Mutating a nanobody against PurS

The target was phosphoribosylformylglycinamidine synthase subunit PurS from a Saprospiraceae bacterium.

Target sequence: MKQFLASIDIMPHKELLDPQGKTVARNMDHMDLHGISDVRVGKHIEVKFEAADEKSADKIIHDACQKLLTNVITETYTFQITSA

Starting nanobody, numbered sequentially along the chain: QVQLQESGGGLVQAGGSLRLSCAASGRTSSLYLVGWFRKAPGKEREFVAAIALYSDTIYYADSVKGRFAFSRDNAKNTVYLQMNSLKPEDTAVYYCVAAERYSNRPPDLELYDYWGQGTQVTVSS

Here is the predicted structure of the unmutated complex.
Amino acid sequence: MKQFLASIDIMPHKELLDPQGKTVARNMDHMDLHGISDVRVGKHIEVKFEAADEKSADKIIHDACQKLLTNVITETYTFQITSA
Amino acid sequence: QVQLQESGGGLVQAGGSLRLSCAASGRTSSLYLVGWFRKAPGKEREFVAAIALYSDTIYYADSVKGRFAFSRDNAKNTVYLQMNSLKPEDTAVYYCVAAERYSNRPPDLELYDYWGQGTQVTVSS
């Protein structure tokens, strides 16, 4: 078994309203940070794990994203896996 | 640094076929997705197809599904797009694209870090 690190970024779909981003953008204006046209907020998740090879590591992270880490209806995920 | 070189474009009559090739060179071991976009005059760049390199999963735009077939030759670091039953609407510059990250939204244009120079496909009626 080899050791891997997955770096996963999760963002709301571009088409969907992001209430958290809207709140952040309003608070920036109140703090005299002007000229902000949009703010989008997501998650960065790092996963350390074991797998037999790169292909099986890819499947594990793909499945984890689909089953647990993201709501694929509302969110887009991207990831990159490196040897730890 | 990854370099992408397209070939195989040209002029073809409607109903005909072409095969596009994209040869990848440089640091290709970092790639997760390779695919194709196209740009027709007066239109925005449109996703055509992509392959996830670790799973061999192929994604197609609805407009080309059933007519285009994606394949790869790992030994040559080359991917192919077989384009059959071509229509005048398929006329465009076709770009080979590649990304260093997997995404569950392959049509997202911003995902792709590397773009080839493009090859013209013209389908006459």

All structures and binding changes were computed, not measured, and reflect how a prediction rated each variant's interface.

1. The variant p.Arg101Ile + p.Asn104Leu was predicted to be severely damaging. In the starting nanobody's CDR3, Arg101 formed a salt bridge with target Asp9 and hydrogen bonds to Thr78 and the Ser7 backbone, while Asn104 bonded to the backbone of target Tyr77. The variant could not be placed reliably. Losing polar side chains was a plausible cause, but neither mutation could be singled out.

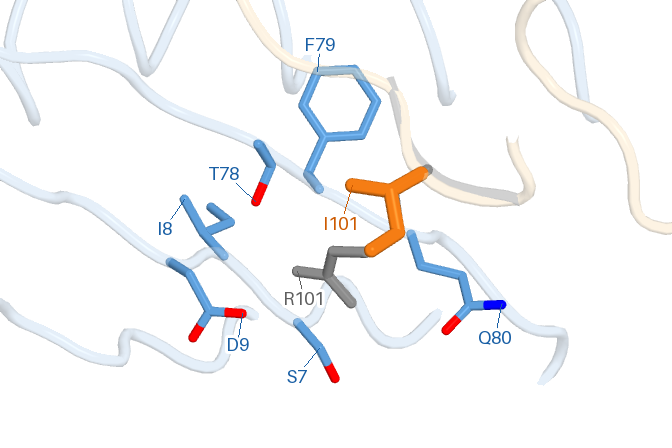
p.Arg101Ile is overlaid on the parent's pose, with the old side chain gray, the new one orange and target residues, including Asp9 and Thr78, blue. Here and below, any dashes link polar atoms that lie close in one sampled model; the text goes by what most predictions agree on, which may be fewer bonds.

2. In CDR1, p.Tyr32Arg was predicted to diminish binding. Arginine kept the hydrogen bond to the target's Ile81 backbone and traded tyrosine's contact with Gln80 for a salt bridge to Asp58. Binder Arg101 also lost its bond to target Ser7. The new charge pair apparently did not cover these losses.

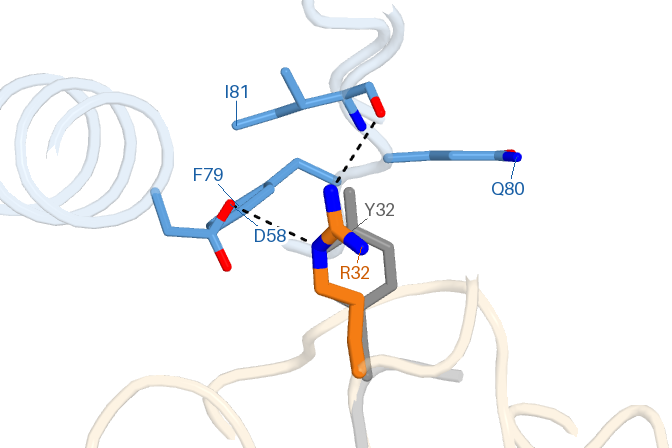
p.Tyr32Arg is shown with target Asp58, Gln80 and Ile81.

3. The combination p.Tyr32Arg + p.Tyr102Arg was predicted to boost binding and became the parent. Arg102 gave up tyrosine's contact with target Tyr77, preserved those with His62 and Phe79, and added a salt bridge to Asp58. Binder Arg32 bonded to the target's Ile81 backbone, and binder Ser103 gained a bond to the Tyr77 backbone. Since p.Tyr32Arg alone had been unfavorable, the gain appeared to require Arg102, whose charge suited the target's acidic helix.

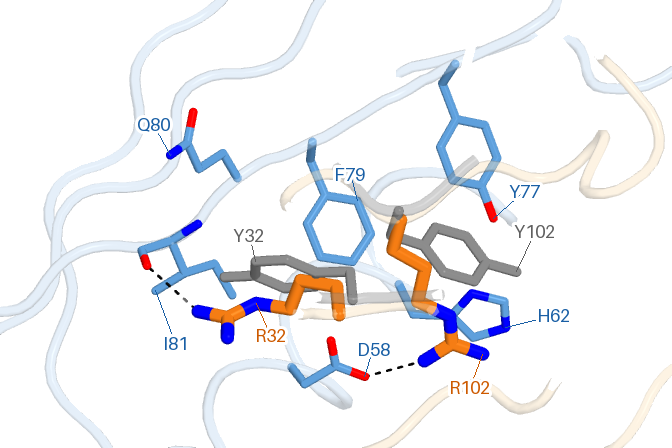
p.Tyr32Arg + p.Tyr102Arg is shown with target Asp58, His62, Phe79 and Ile81.

4. Predicted binding diminished with p.Arg105Lys + p.Asp108Arg, both in CDR3. Lys105 still lay against target His13 and Thr76 but lacked arginine's hydrogen bond to His13 and salt bridge to Glu15. Arg108 bonded to target Thr78, where aspartate had only grazed the surface. The losses at 105 may have outweighed that addition.

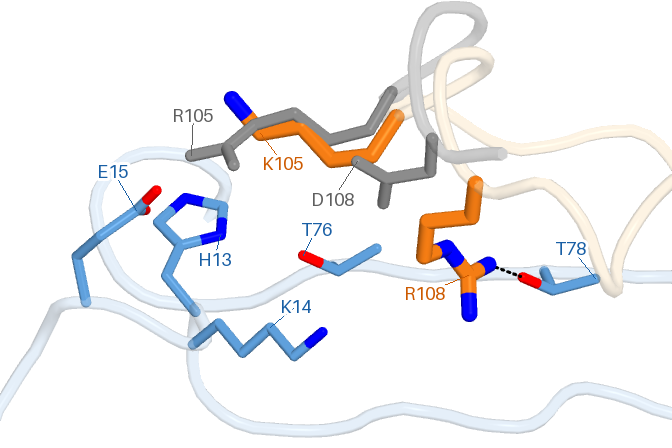
p.Arg105Lys + p.Asp108Arg appears beside target His13, Glu15, Thr76 and Thr78.

5. The CDR3 mutation p.Glu100Lys was predicted to be advantageous and was carried forward. Glutamate had hydrogen-bonded to target Gln80, whereas lysine only brushed Phe79 and Gln80, so direct contacts did not explain the gain. Removing a negative charge may have helped against a site with several acidic residues.

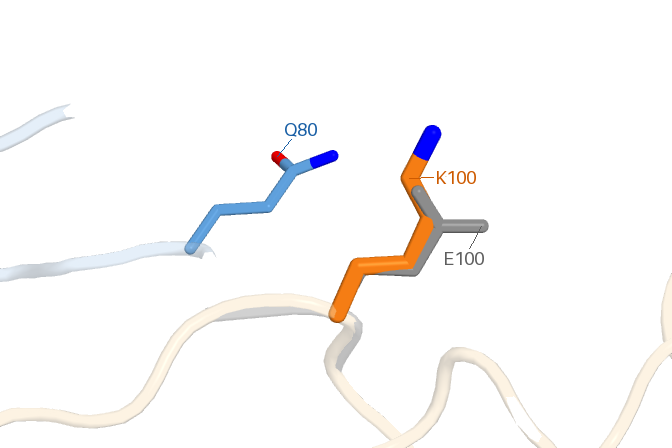
p.Glu100Lys is shown next to target Gln80.

6. With p.Tyr54Arg + p.Arg102Tyr, binding was predicted to diminish sharply. The parent's CDR2 residue Tyr54 rested against target Glu54, Lys55 and Asp58, while its Arg102 paired with Asp58 and now hydrogen-bonded to His62. Both mutations thus altered contacts with the target's helix, but no dependable complex emerged to show what replaced them.

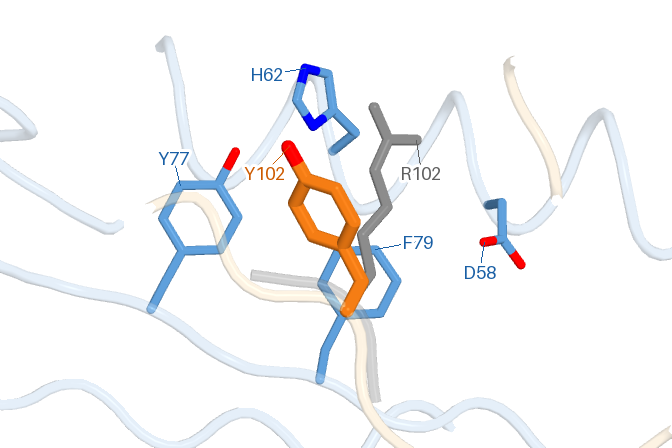
p.Arg102Tyr is drawn with target Asp58, His62, Tyr77 and Phe79.

7. The CDR3 pair p.Arg101Trp + p.Leu111Tyr was predicted to be highly damaging. In this parent, Arg101 lay against target Thr78 and Phe79, and Leu111 scarcely reached Thr78. The variant's placement was uncertain. Bulky rings may have fitted poorly beside the target strand, although their separate effects were unknown.

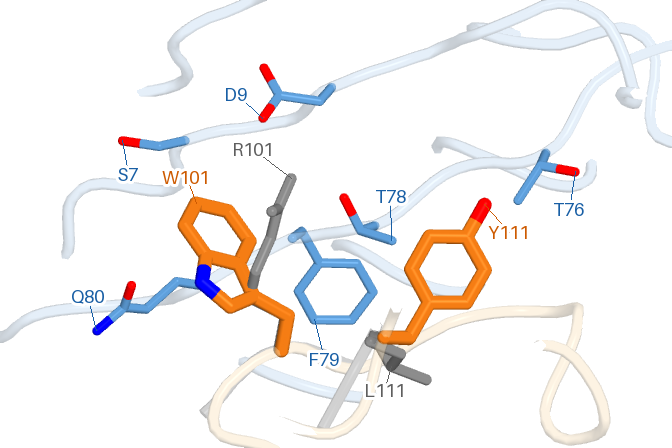
p.Arg101Trp + p.Leu111Tyr appears with target Asp9, Thr78 and Phe79.

8. The variant p.Ile58Thr + p.Pro107Gly was predicted to boost binding and became the parent. Neither binder position, 58 in CDR2 or 107 in CDR3, touched the target consistently before or after, so contacts offered no explanation. Glycine allows backbone shapes that proline forbids and might have let CDR3 settle, but the more polar threonine could equally have contributed.

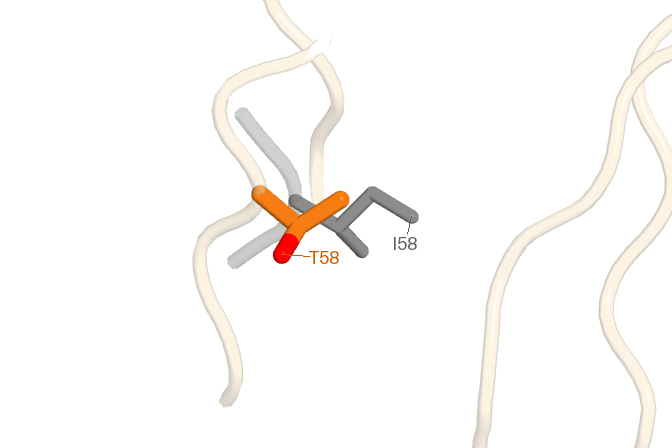
p.Ile58Thr is shown with no target residue near enough to draw.

9. Introducing p.Lys100Glu + p.Asp108Glu was predicted to be damaging. Glu100 regained its hydrogen bond to target Gln80, and the longer Glu108 made fuller contact with target Lys14. Added contacts therefore did not guarantee improvement. The result agreed with variant 5 in suggesting that negative charge at 100 was unfavorable.

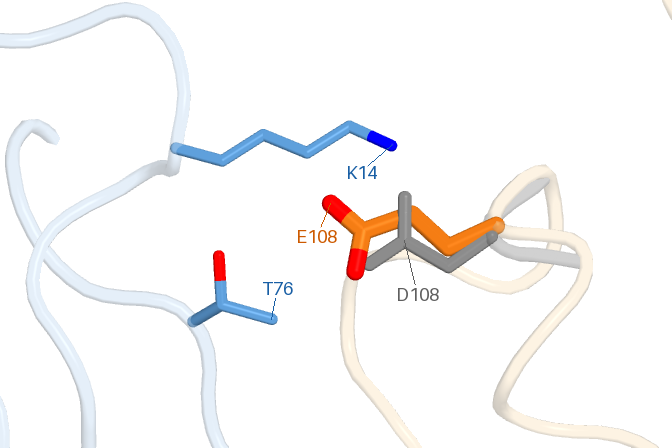
p.Asp108Glu is drawn beside target Lys14 and Thr76.

10. A steep loss of binding was predicted for p.Arg102Trp + p.Arg105Lys. The parent's arginines formed salt bridges to target Asp58 and Glu15, respectively. Tryptophan cannot make such a bridge, and Lys105 had failed to in variant 4. This explanation remained an inference, because the variant had no trustworthy modelled arrangement.

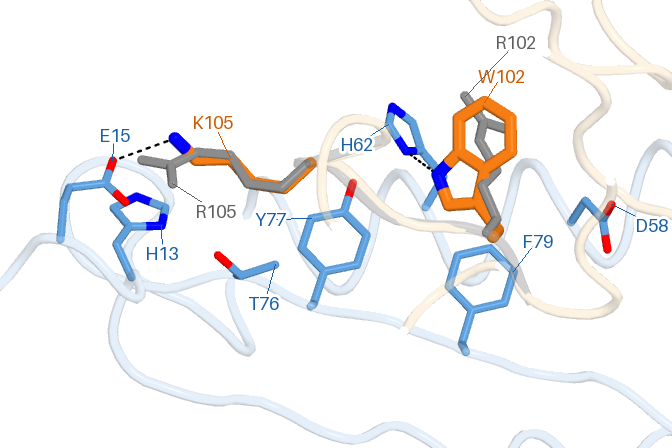
p.Arg102Trp + p.Arg105Lys is shown with target His13, Glu15, Asp58 and His62.

11. The single mutation p.Tyr54Phe was predicted to be strongly damaging. Phenylalanine stayed against target Glu54 and Asp58 but lost Lys55. Binder Arg32, which by now formed salt bridges with target Glu54 and Asp58 and leaned on Ile81, lost those interactions too. The tyrosine hydroxyl may have helped position both loops against this polar surface.

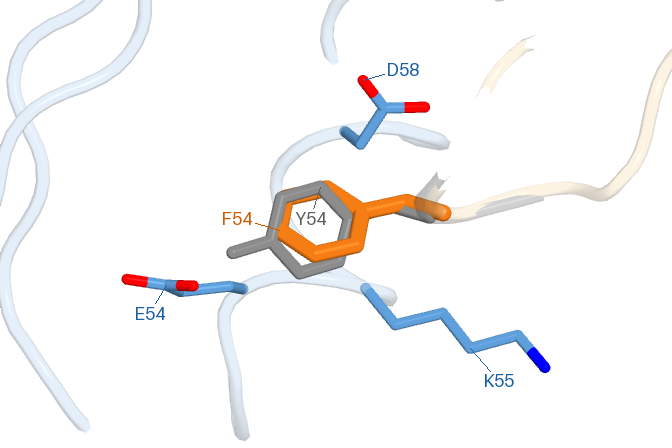
p.Tyr54Phe appears with target Glu54, Lys55 and Asp58.

12. For p.Arg101Leu + p.Leu111Phe, predicted binding diminished greatly. Leucine replaced the arginine lying along target Thr78 and Phe79, and phenylalanine enlarged a residue at the fringe of the interface. The new contacts could not be modelled with confidence. As in variants 1 and 7, a hydrophobic residue at 101 accompanied a large loss, but a second mutation clouded the cause.

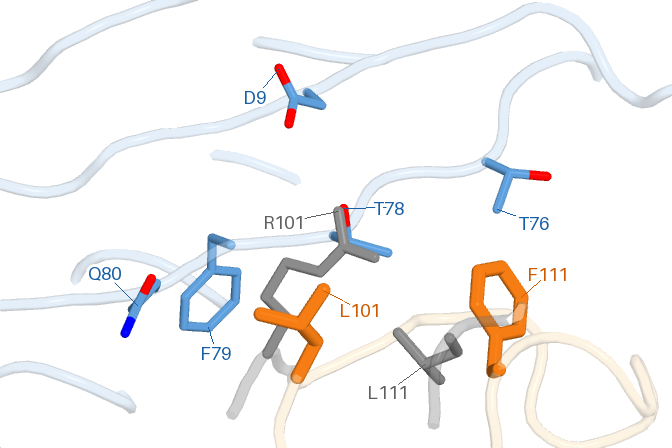
p.Arg101Leu + p.Leu111Phe is drawn with target Asp9, Thr78 and Phe79.

13. The reversion p.Arg102Tyr was predicted to diminish binding markedly. Tyrosine kept the backbone bond with target Phe79 and recovered contact with Tyr77, but forfeited the Asp58 salt bridge and His62 hydrogen bond. Binder Arg32 also lost its bridge to target Glu54, and binder Tyr54 its contact with Lys55. This variant isolated the value of Arg102 and suggested that it supported neighboring loops.

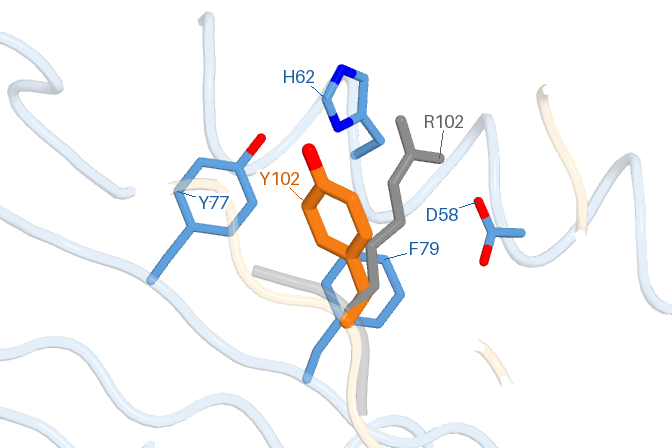
p.Arg102Tyr is shown among target Asp58, His62, Tyr77 and Phe79.

14. Together, p.Tyr54Met + p.Arg101Ile were predicted to be very damaging. Met54 touched target Glu54 and Asp58 but missed Lys55, and Ile101 kept target Thr78 while exchanging Phe79 for Gln80. Binder Arg32 lost its salt bridges and its bond to the target's Ile81 backbone. Nonpolar contact seemed a poor substitute for the parent's polar network.

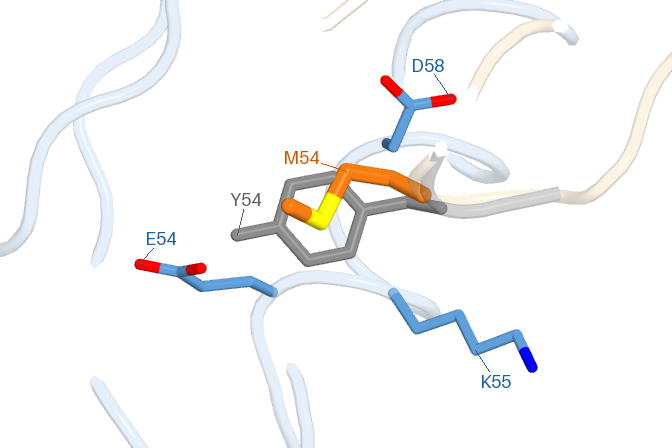
p.Tyr54Met appears beside target Glu54, Lys55 and Asp58.

15. The mutation p.Lys100Arg was predicted to be tolerated, leaving binding essentially unchanged, and the parent kept lysine. Both side chains only skimmed target Phe79 and Gln80, consistent with charge mattering more here than a particular contact.

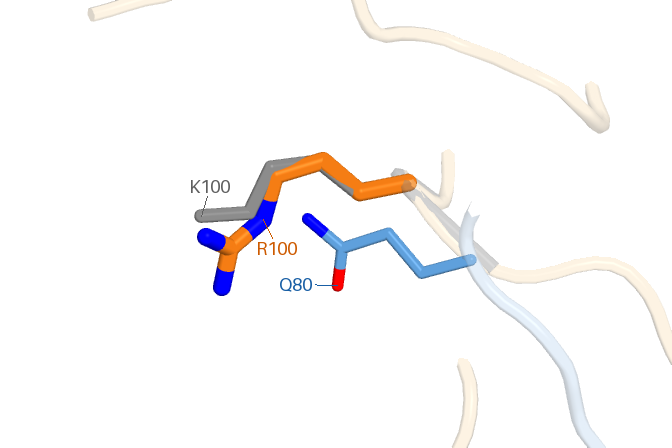
p.Lys100Arg is drawn near target Gln80.

16. Binding was predicted to diminish severely with p.Lys100Ser + p.Arg101Trp. The pair removed a peripheral positive charge along with the arginine beside target Thr78 and Phe79. Lost charge or tryptophan's bulk could have been responsible, but the complex was too uncertain to interpret.

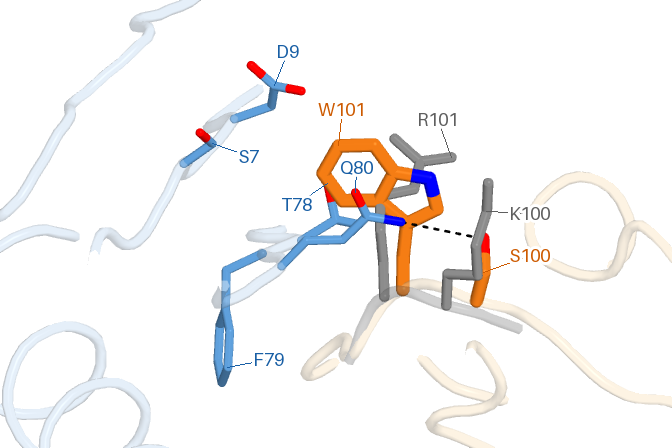
p.Lys100Ser + p.Arg101Trp is shown with target Asp9, Thr78, Phe79 and Gln80.

17. On its own, p.Arg102Asn was predicted to be highly damaging. Asparagine retained the contacts with target Phe79, but made a hydrogen bond to Asp58 in place of the salt bridge and no longer reached His62. Polarity alone seemed insufficient without arginine's length and charge.

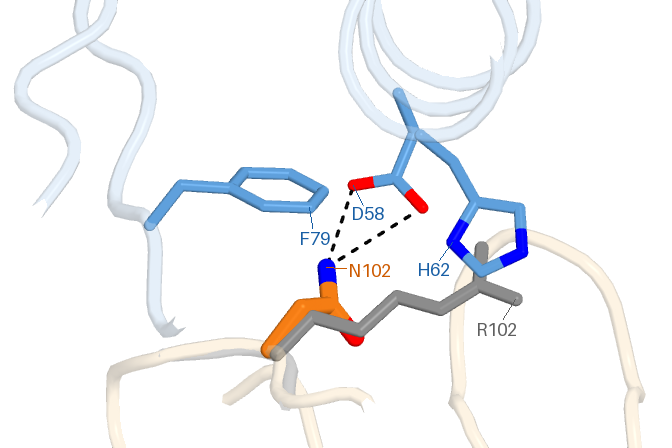
p.Arg102Asn appears with target Asp58, His62 and Phe79.

18. The variant p.Ser55Asp + p.Arg105Thr was predicted to diminish binding. In CDR2, Asp55 put a negative charge near target Asp58, which serine had hardly touched. Thr105 kept contact with target Thr76 but lost His13 and Glu15, and binder Asn104 let go of target Glu75 and Thr76. Repulsion and lost bonds probably outweighed gains such as a bond from binder Ser103 to target Thr78.

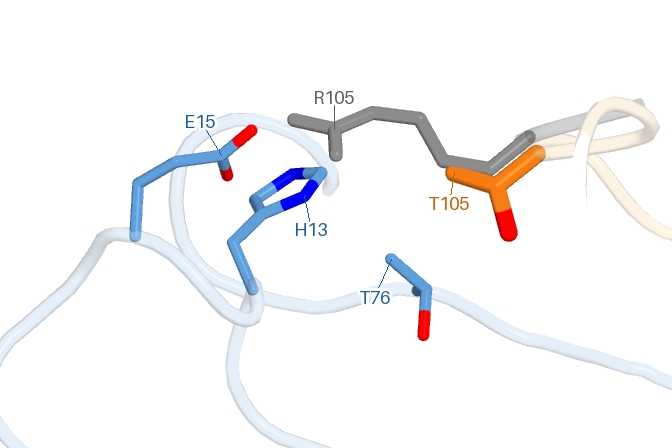
p.Arg105Thr is drawn with target His13, Glu15 and Thr76.

The best design overall was variant 8, carrying p.Tyr32Arg + p.Ile58Thr + p.Glu100Lys + p.Tyr102Arg + p.Pro107Gly. It was predicted to bind far better than the starting nanobody, through a confidently modelled interface.

Final sequence: QVQLQESGGGLVQAGGSLRLSCAASGRTSSLRLVGWFRKAPGKEREFVAAIALYSDTTYYADSVKGRFAFSRDNAKNTVYLQMNSLKPEDTAVYYCVAAKRRSNRPGDLELYDYWGQGTQVTVSS

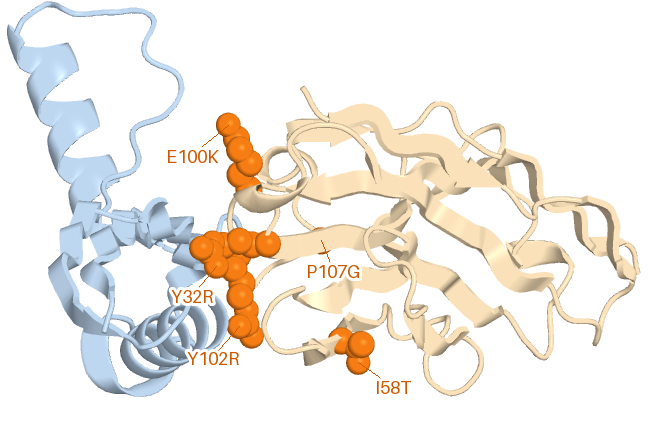
The final complex is shown with the target pale blue, the binder pale orange and side chains that differ from the start as orange spheres.

The predictions favored a binder that met the target's acidic residues with positive charge while pairing its CDR3 backbone with the target strand at Tyr77 and Phe79. Against the target helix, the clearest preferences were arginine at binder position 102, reaching Asp58 and His62, and tyrosine with its hydroxyl at binder position 54. Binder Arg32 bridged to target Glu54 and Asp58, although it had been unfavorable when introduced without Arg102. Lysine and arginine served about equally at position 100.

The predictions also favored keeping binder Arg101 and Asn104 along the strand, and Arg105 against target His13 and Glu15, though these were changed only in paired mutations. Binder Ser103 on the strand and Glu110, paired with target Lys14, were never varied. The changes to avoid were neutral residues at 102, nonpolar ones at 54 and, less certainly, hydrophobic residues at 101, shorter side chains at 105 and acidic ones at 55 or 100.